Client: A tryptophan sits in a helix at the site I'm interested in, on a nuclear transport factor 2 family protein from Streptomyces.

The target sequence is: MKPLEVVAQLWERFAARDWTGVARLLAKDAVIDWPVSGERIVGRANFIAVNSDLAYSEERRVEVLRIVADGDLVVTEVEVPQEHVVYRAVSLWTVRDGEIVGAREYWTSPGQDPAPRWRAHFVEPLAAD

My starting minibinder is: SYRASLRFTFLDDPDGEKLEIHYPIKAADEAEARRIADGEAAEEIANAEADGSVLSQPDLFKLERL

Here is the predicted structure of the unmutated complex.
């Protein structure tokens, strides 16, 4: 599979909670960095353990807003809507030989950077999907 | 609410790689949570076979009330 197809399949399998299918797209020793929390996930087994534990409890919806590939680099922008919050990520995937060998993911939610009142009259609310 | 932690082994992997999967479960009691976990495990094994992989039967090594 080409790099773009590998990453598109990752998100489809992630949304379906097909964890063995996700694992097959990653190198055994893949390294995923999460700069917002300051964490590094070493190995696909740890990636699956962490992500299967994340709360998408009632809803298996992942919305891929953008996917851009440049050679081995694939960038995705996704939203994971929940009942009261939308989680968002920009992820930079490195794909080699049809496998993800690494990623850098910026996961965020509104509570991590709340809108301050001092600029409220300069902005509008971000539209919900 | 419960969290079930299951461990599988890739039986077709010469290194015996293990896959730890956690399932969030909404259930009224532990017996219901175990039944739901069994269903999740069966689905994962079936998905693996469809993808050309072979998983062991799971080890349900933790069931936590949240």
């Amino acid at each position: 599979m080409k790099p773009l197809e590998v990453v598109a399949q990752l998100w489809e399998r992630f949304a379906a909670r097909d964890w063995t299918g996700v694992a097959r797209l990653l190198a055994k020793d893949a390294v995923i960095d999460w700069p917002v929390s300051g964490e590094r996930i070493v190995g696909r087994a740890n990636f699956i353990a962490v992500n299967s534990d994340l709360a998408y409890s009632e809803e298996r919806r992942v919305e891929v807003l953008r996917i851009v590939a440049d050679g081995d680099l694939v960038v995705t922008e996704v939203e994971v809507p929940q009942e009261h919050v939308v989680y968002r990520a920009v992820s930079l995937w490195t794909v080699r030989d049809g496998e993800i060998v690494g990623a850098r993911e910026y996961w965020t939610s509104p509570g991590q950077d709340p809108a301050p009142r001092w600029r409220a009259h300069f902005v509008e609310p971000l539209a919900a999907d | 609410s419960y969290r079930a932690s299951l461990r599988f082994t890739f039986l077709d992997d010469p290194d015996g790689e293990k896959l730890e999967i956690h399932y969030p479960i909404k259930a009224a009691d532990e017996a219901e949570a175990r039944r739901i976990a069994d269903g999740e495990a069966a689905e994962e094994i079936a998905n693996a076979e469809a993808d050309g992989s072979v998983l062991s039967q799971p080890d349900l090594f933790k069931l936590e009330r949240l």

Consultant: That is the target's Trp19, next to Thr20, and the binder meets both with its second strand and its helix. All the structures and binding outcomes here are computed from models, not measured.

Client: Is binding predicted to be lost with L19M/Y23R/D51N?

Consultant: No, it's gained, and this variant becomes the incumbent, the design to beat. In the binder's helix, Asp51 lies near the target's Asp18, like charge against like; neutral Asn51 hydrogen-bonds to it instead. On the second strand, Met19 keeps leucine's contacts with target Thr20 and Ile48 and adds Trp19, while Arg23 reaches target Tyr56, which the old tyrosine does not hold. Relieved repulsion and fuller packing are plausible reasons, but the credit can't be divided.

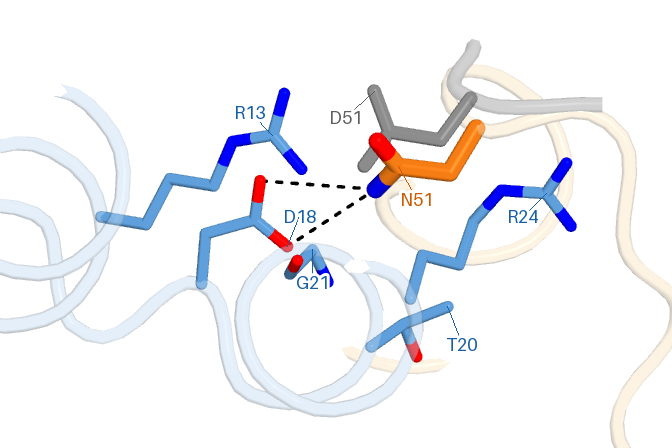
D51N is shown with target Arg13, Asp18, Thr20, Gly21 and Arg24, with the old side chain gray, the new one orange and the target's residues blue. Dashes in these pictures mark polar contacts in a single prediction; a bond that most other predictions lack is treated as absent in the text.

Client: Comment on whether E17D/R23I/N47Y favours or disfavours modelled binding.

Consultant: It disfavours it, so the incumbent stays. Ile23 gives up arginine's hydrogen bond and packing with target Tyr56. The shorter loop residue Asp17 forms salt bridges with target Lys28 and Arg44, and Tyr47 in the helix spreads from target Asp18 onto Ala16 and Arg17. Those new contacts apparently don't repay what is lost.

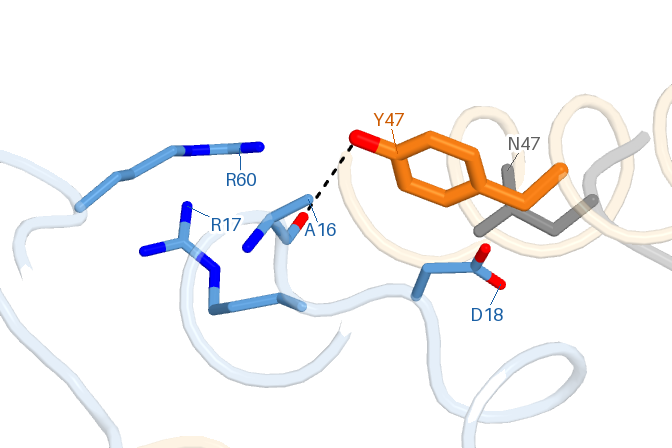
N47Y is shown with target Ala16, Arg17, Asp18 and Arg60.

Client: What is the expected net effect of E20L/N47Y?

Consultant: A net loss. Leu20 on the second strand rests on target Ala49, which glutamate only grazes, and Tyr47 lies against target Asp18 as asparagine does. The binder's Asn51 stops packing on target Arg24. Tyr47 is common to both setbacks, but it isn't isolated.

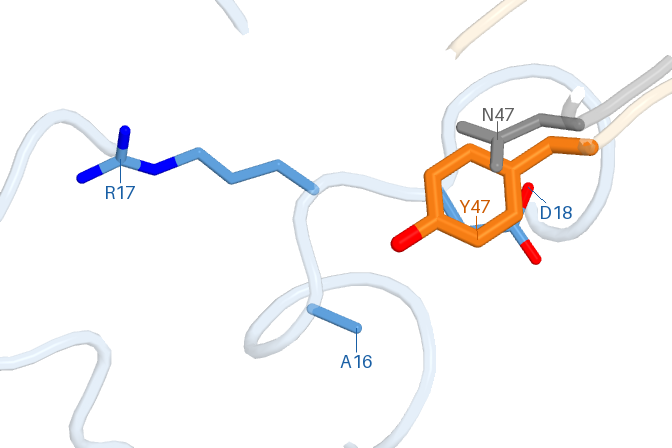
N47Y is shown with target Ala16, Arg17 and Asp18.

Client: Does H22Y/R23L/P24D cost any predicted binding?

Consultant: No, it's roughly preserved, and the incumbent stays. Along the second strand, Tyr22 keeps histidine's backbone hydrogen bond to target Ser52, though not the one to Asp53. Leu23 and Asp24 largely let go of target Tyr56, and Asp24 brings negative charge near target Asp53. The contacts don't explain why this costs so little.

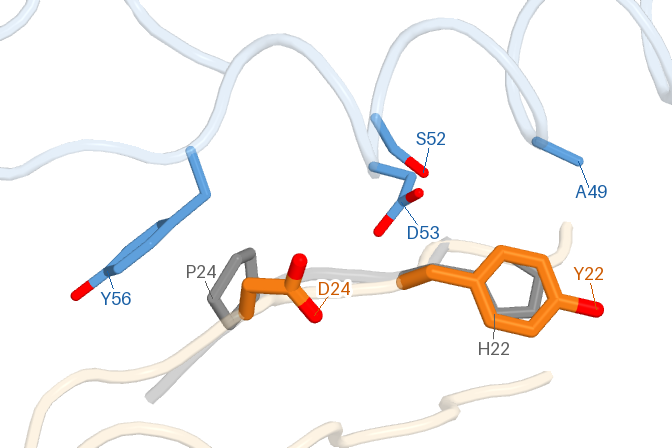
H22Y and P24D are shown with target Ala49, Ser52, Asp53 and Tyr56.

Client: Does P24S/S53F favour or disfavour binding in the model?

Consultant: It favours it, and both changes are carried forward. In the loop after the binder's helix, Ser53 offers a hydrogen bond to target Arg24; Phe53 instead lies across target Thr20, Ala23 and Arg24. A ring can cover the methyl groups and arginine stem there, which may explain the gain. Ser24 has less contact with target Tyr56 than proline does, though it could help by altering the strand.

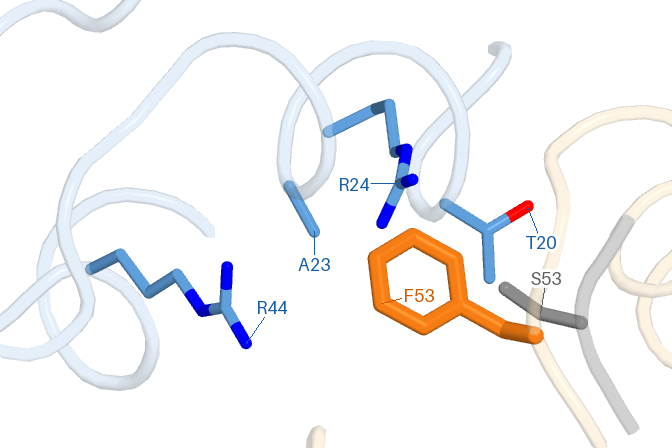
S53F is shown with target Thr20, Ala23, Arg24 and Arg44.

Client: What is the net effect on computed binding of H22Y/N51D/Q57F?

Consultant: A large net loss. Asp51 puts negative charge back beside target Asp18 and forfeits asparagine's hydrogen bonds to Asp18 and Thr20. Tyr22 keeps histidine's contacts, and binder position 57 stays off the target with either side chain. The restored repulsion is my leading suspect.

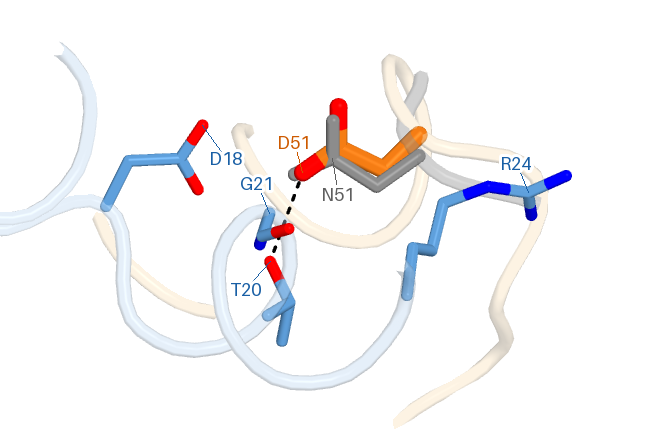
N51D is shown with target Asp18, Thr20, Gly21 and Arg24.

Client: Is binding expected to be lost with M19H/L55Q?

Consultant: Yes, it declines sharply. Met19 nestles among target Trp19, Thr20 and Ile48, whereas His19 shifts to target Arg44 and Ala45. In the binder's loop, Gln55 only brushes target Thr20, where leucine packs, and the binder's helix loses contacts too. Both changes put polar groups on a largely nonpolar patch, a likely reason for the drop.

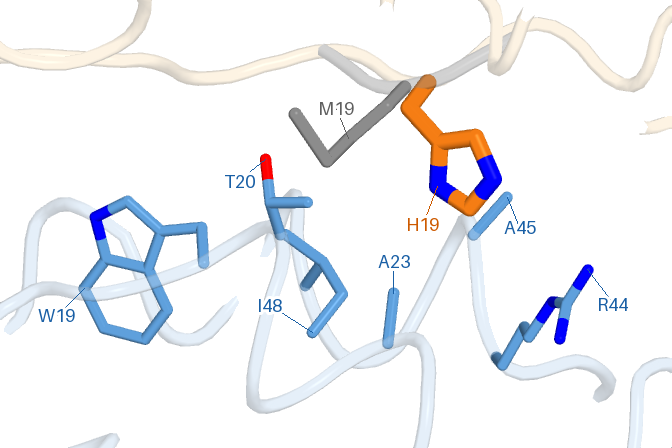
M19H is shown with target Trp19, Thr20, Ala23, Arg44, Ala45 and Ile48.

Client: Comment on what E44M/N47Y does to predicted binding.

Consultant: It disfavours binding. In the binder's helix, Met44 still touches target Trp19 and removes glutamate's charge near Asp18, but it loses the hydrogen bond to Thr20's backbone. Tyr47 gains one to the backbone of target Ala16. Position 44 may need a polar tip, although Tyr47 again clouds the comparison.

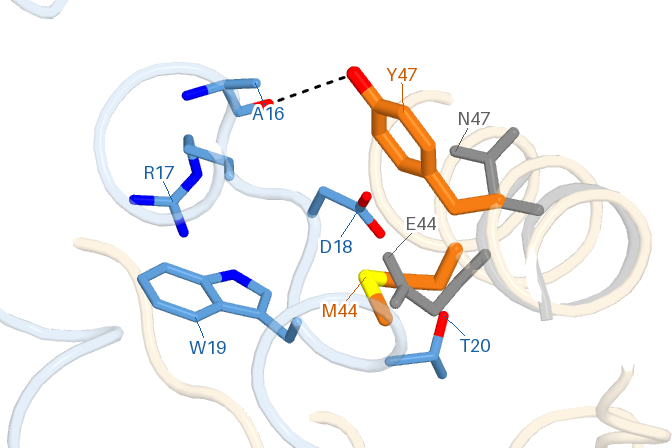
E44M and N47Y are shown with target Ala16, Arg17, Asp18, Trp19 and Thr20.

Client: What net effect is predicted for E17L/E44Y?

Consultant: A large loss, with no reliable bound arrangement, so I can't describe new contacts. Leucine cannot replace the salt bridge from binder Glu17 to target Arg44, and tyrosine may be too bulky where binder Glu44 meets target Trp19 and Thr20. Both explanations are inferences.

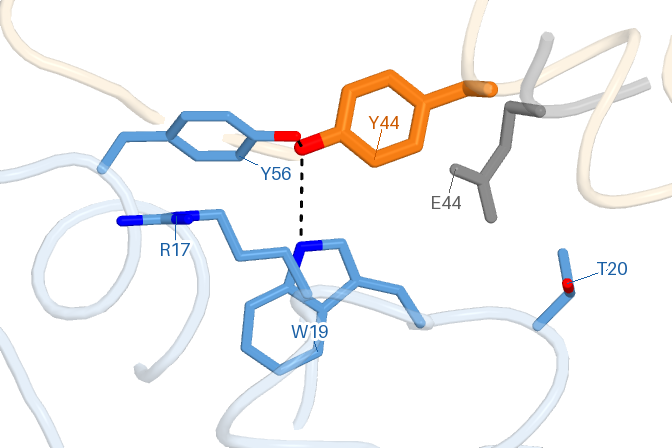
E44Y is shown with target Arg17, Trp19, Thr20 and Tyr56.

Client: Is modelled binding lost with F10M/H22Y?

Consultant: Yes, it falls steeply. On the first strand, Phe10 skims target Thr20 and Ala23, while Met10 skims target Arg44. Tyr22 keeps histidine's contacts, but binder Met19 leaves target Trp19 and binder Ile21 leaves Ser52. Since Tyr22 is tolerated in an earlier variant, I suspect the ring at position 10 helps seat the neighbouring strand.

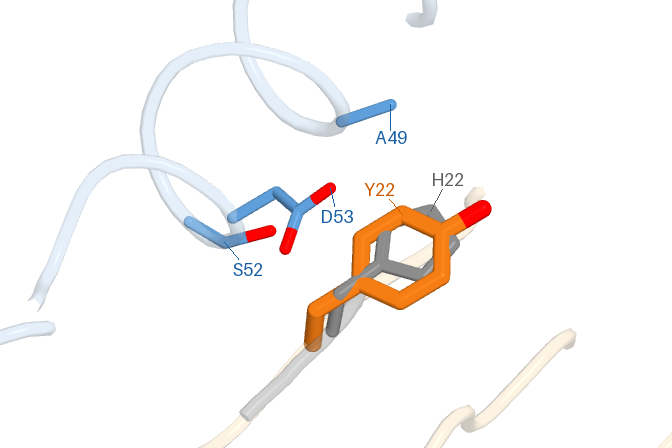
H22Y is shown with target Ala49, Ser52 and Asp53.

Client: Is E17D/E20G/N51R expected to favour or disfavour binding?

Consultant: It strongly disfavours it, and the model finds no trustworthy placement for the binder. Arg51 might seem a partner for target Asp18, but it replaces a compact, hydrogen-bonded asparagine with a long cation near target Arg24. Gly20 could loosen the second strand, and Asp17 shortens the reach toward target Arg44. Any of these might contribute.

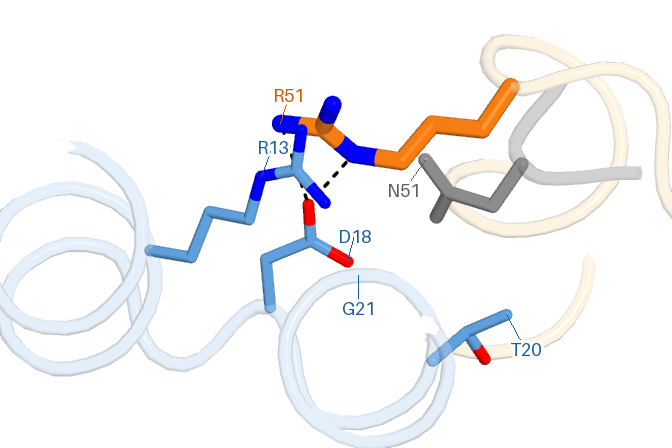
N51R is shown with target Arg13, Asp18, Thr20 and Gly21.

Client: What is the net computed effect of R3M/R23V?

Consultant: A net loss in binding. Met3 on the first strand can't keep arginine's salt bridge to target Asp53. Val23 drops the packing on target Arg17, though it also removes a like charge there. Leucine is tolerated at position 23 in an earlier variant, so the missing salt bridge seems the simpler explanation.

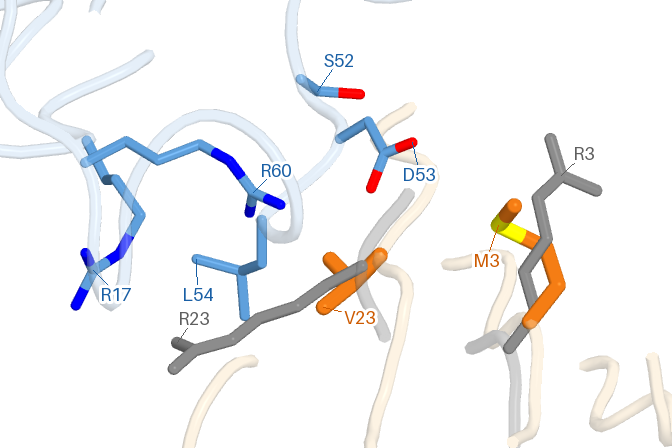
R23V and R3M are shown with target Arg17, Ser52, Asp53, Leu54 and Arg60.

Client: Does predicted binding suffer with A46E/F53L?

Consultant: Yes, severely. Leu53 retains target Arg24 but no longer covers Thr20 and Ala23 as phenylalanine does, and binder Asn51 slips off target Gly21. Helix position 46 has no lasting target contact either way. That suggests the ring's breadth matters, although Glu46 could act through the binder's fold.

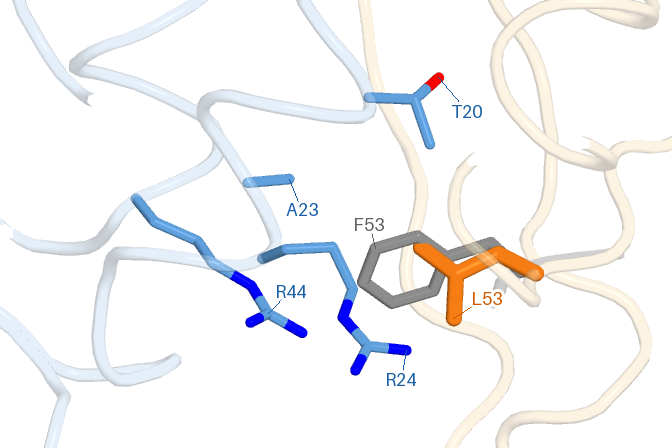
F53L is shown with target Thr20, Ala23, Arg24 and Arg44.

Client: Comment on whether E44Q/F61Y favours modelled binding.

Consultant: It does, and this variant becomes the incumbent. Gln44 stays on target Trp19, sheds the negative charge near Asp18, and hydrogen-bonds to the backbone of Arg17 instead of Thr20. Binder His22 and Ser24 also gain hydrogen bonds to target Asp53. Unlike methionine, glutamine removes the charge while keeping a polar tip, which probably helps. Position 61, on the third strand, is off the interface, but an indirect contribution remains possible.

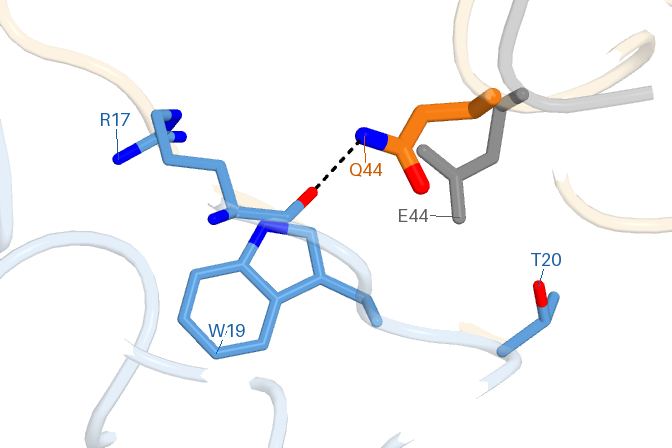
E44Q is shown with target Arg17, Trp19 and Thr20.

Client: What net effect is expected from F10W/N47H?

Consultant: Essentially none, so neither change is kept. Trp10 extends phenylalanine's contact from target Thr20 to Ala23. His47 packs on target Asp18 and hydrogen-bonds to Ala16's backbone, where asparagine hardly engages. Meanwhile binder Asp13 loses its salt bridge to target Lys28, and binder Met19 leaves Thr20. Gains and losses may cancel.

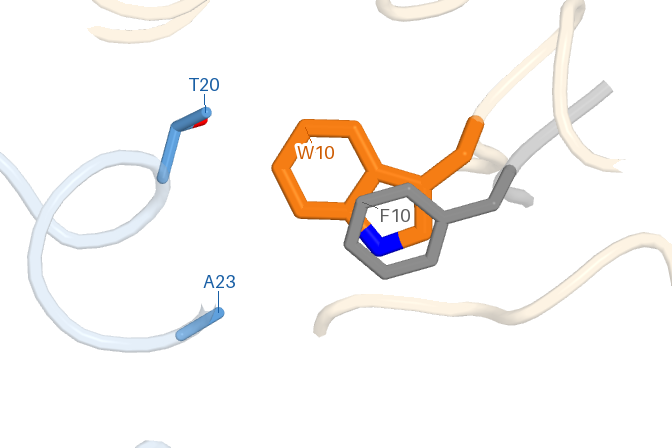
F10W is shown with target Thr20 and Ala23.

Client: Is binding predicted to be lost with F10Y/K26L/N47R?

Consultant: No, it's about the same, and the incumbent stands. Tyr10 touches target Thr20 more lightly than phenylalanine, Leu26 gives up a faint loop contact with target Glu83, and Arg47 settles against target Asp18. These positions seem to have some latitude, with position 10 still aromatic.

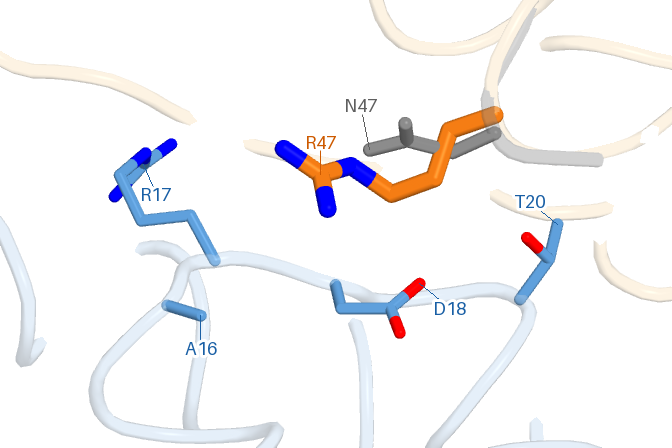
N47R is shown with target Ala16, Arg17, Asp18 and Thr20.

Client: Does F10W/H22L favour or disfavour computed binding?

Consultant: It disfavours it. Trp10 again covers target Thr20 and Ala23. Leu22 keeps the backbone hydrogen bond to target Ser52 and still touches Asp53, but loses histidine's packing on Ala49 and the backbone hydrogen bonds with Arg17 and Asp53. With Trp10 tolerated earlier, leucine is the likelier cause, perhaps because it seats the strand less well.

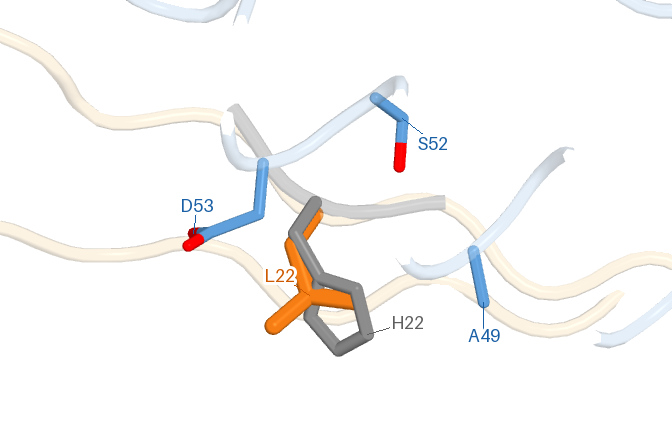
H22L is shown with target Ala49, Ser52 and Asp53.

Client: What is the net predicted effect of K26R/A48L?

Consultant: A large net loss. Arg26 loses only lysine's slight contact with target Glu83. In the helix, Ala48 sits against target Thr20 with a backbone hydrogen bond; Leu48 still packs there, but that bond goes. Binder Met19 leaves target Trp19, and binder Glu40 loses its salt bridge to target Arg17. The larger side chain probably wedges the surfaces apart.

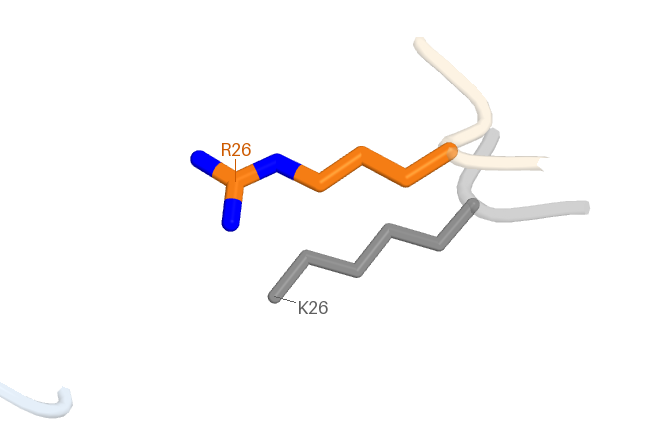
K26R is shown with the old binder laid onto the new pose, with no target residue close enough to be drawn.

Client: Which design comes out best overall?

Consultant: The one carrying L19M/Y23R/P24S/E44Q/D51N/S53F/F61Y. It is predicted to bind far better than the start, with a confidently modelled interface.

Its sequence is: SYRASLRFTFLDDPDGEKMEIHRSIKAADEAEARRIADGEAAEQIANAEANGFVLSQPDLYKLERL

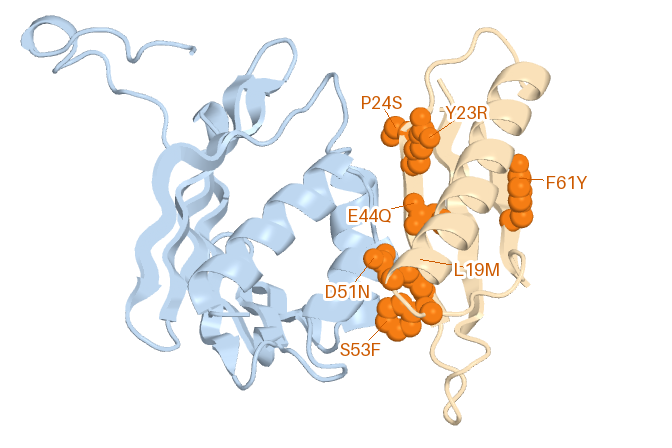
The whole final complex is shown with the target pale blue, the binder pale orange and the side chains that differ from the start as orange spheres.

Client: So what does this target want from a binder?

Consultant: The predictions favour nonpolar cover around the target's Trp19 and Thr20. On the binder, that means Met19, Ile21 and Leu55, a broad ring at 53, an aromatic at 10 and a small residue at 48. Near target Asp18, they favour neutral amides that can hydrogen-bond, Gln44 and Asn51.

Binder His22 holds the second strand against target Ser52 and Asp53, helped by Ser24. Around the edge, the favoured design keeps complementary charges: binder Arg3 with target Asp53, binder Glu40 with target Arg17, and the acidic loop of Asp13, Asp15 and Glu17 with target Lys28 and Arg44.

Variants fare worse in the models when they carry a charge at binder position 51, polar replacements at 19 and 55, leucine at 22, 48 or 53, methionine or tyrosine at 44, or tyrosine at 47. Since changes always come in groups, each of these preferences is an inference.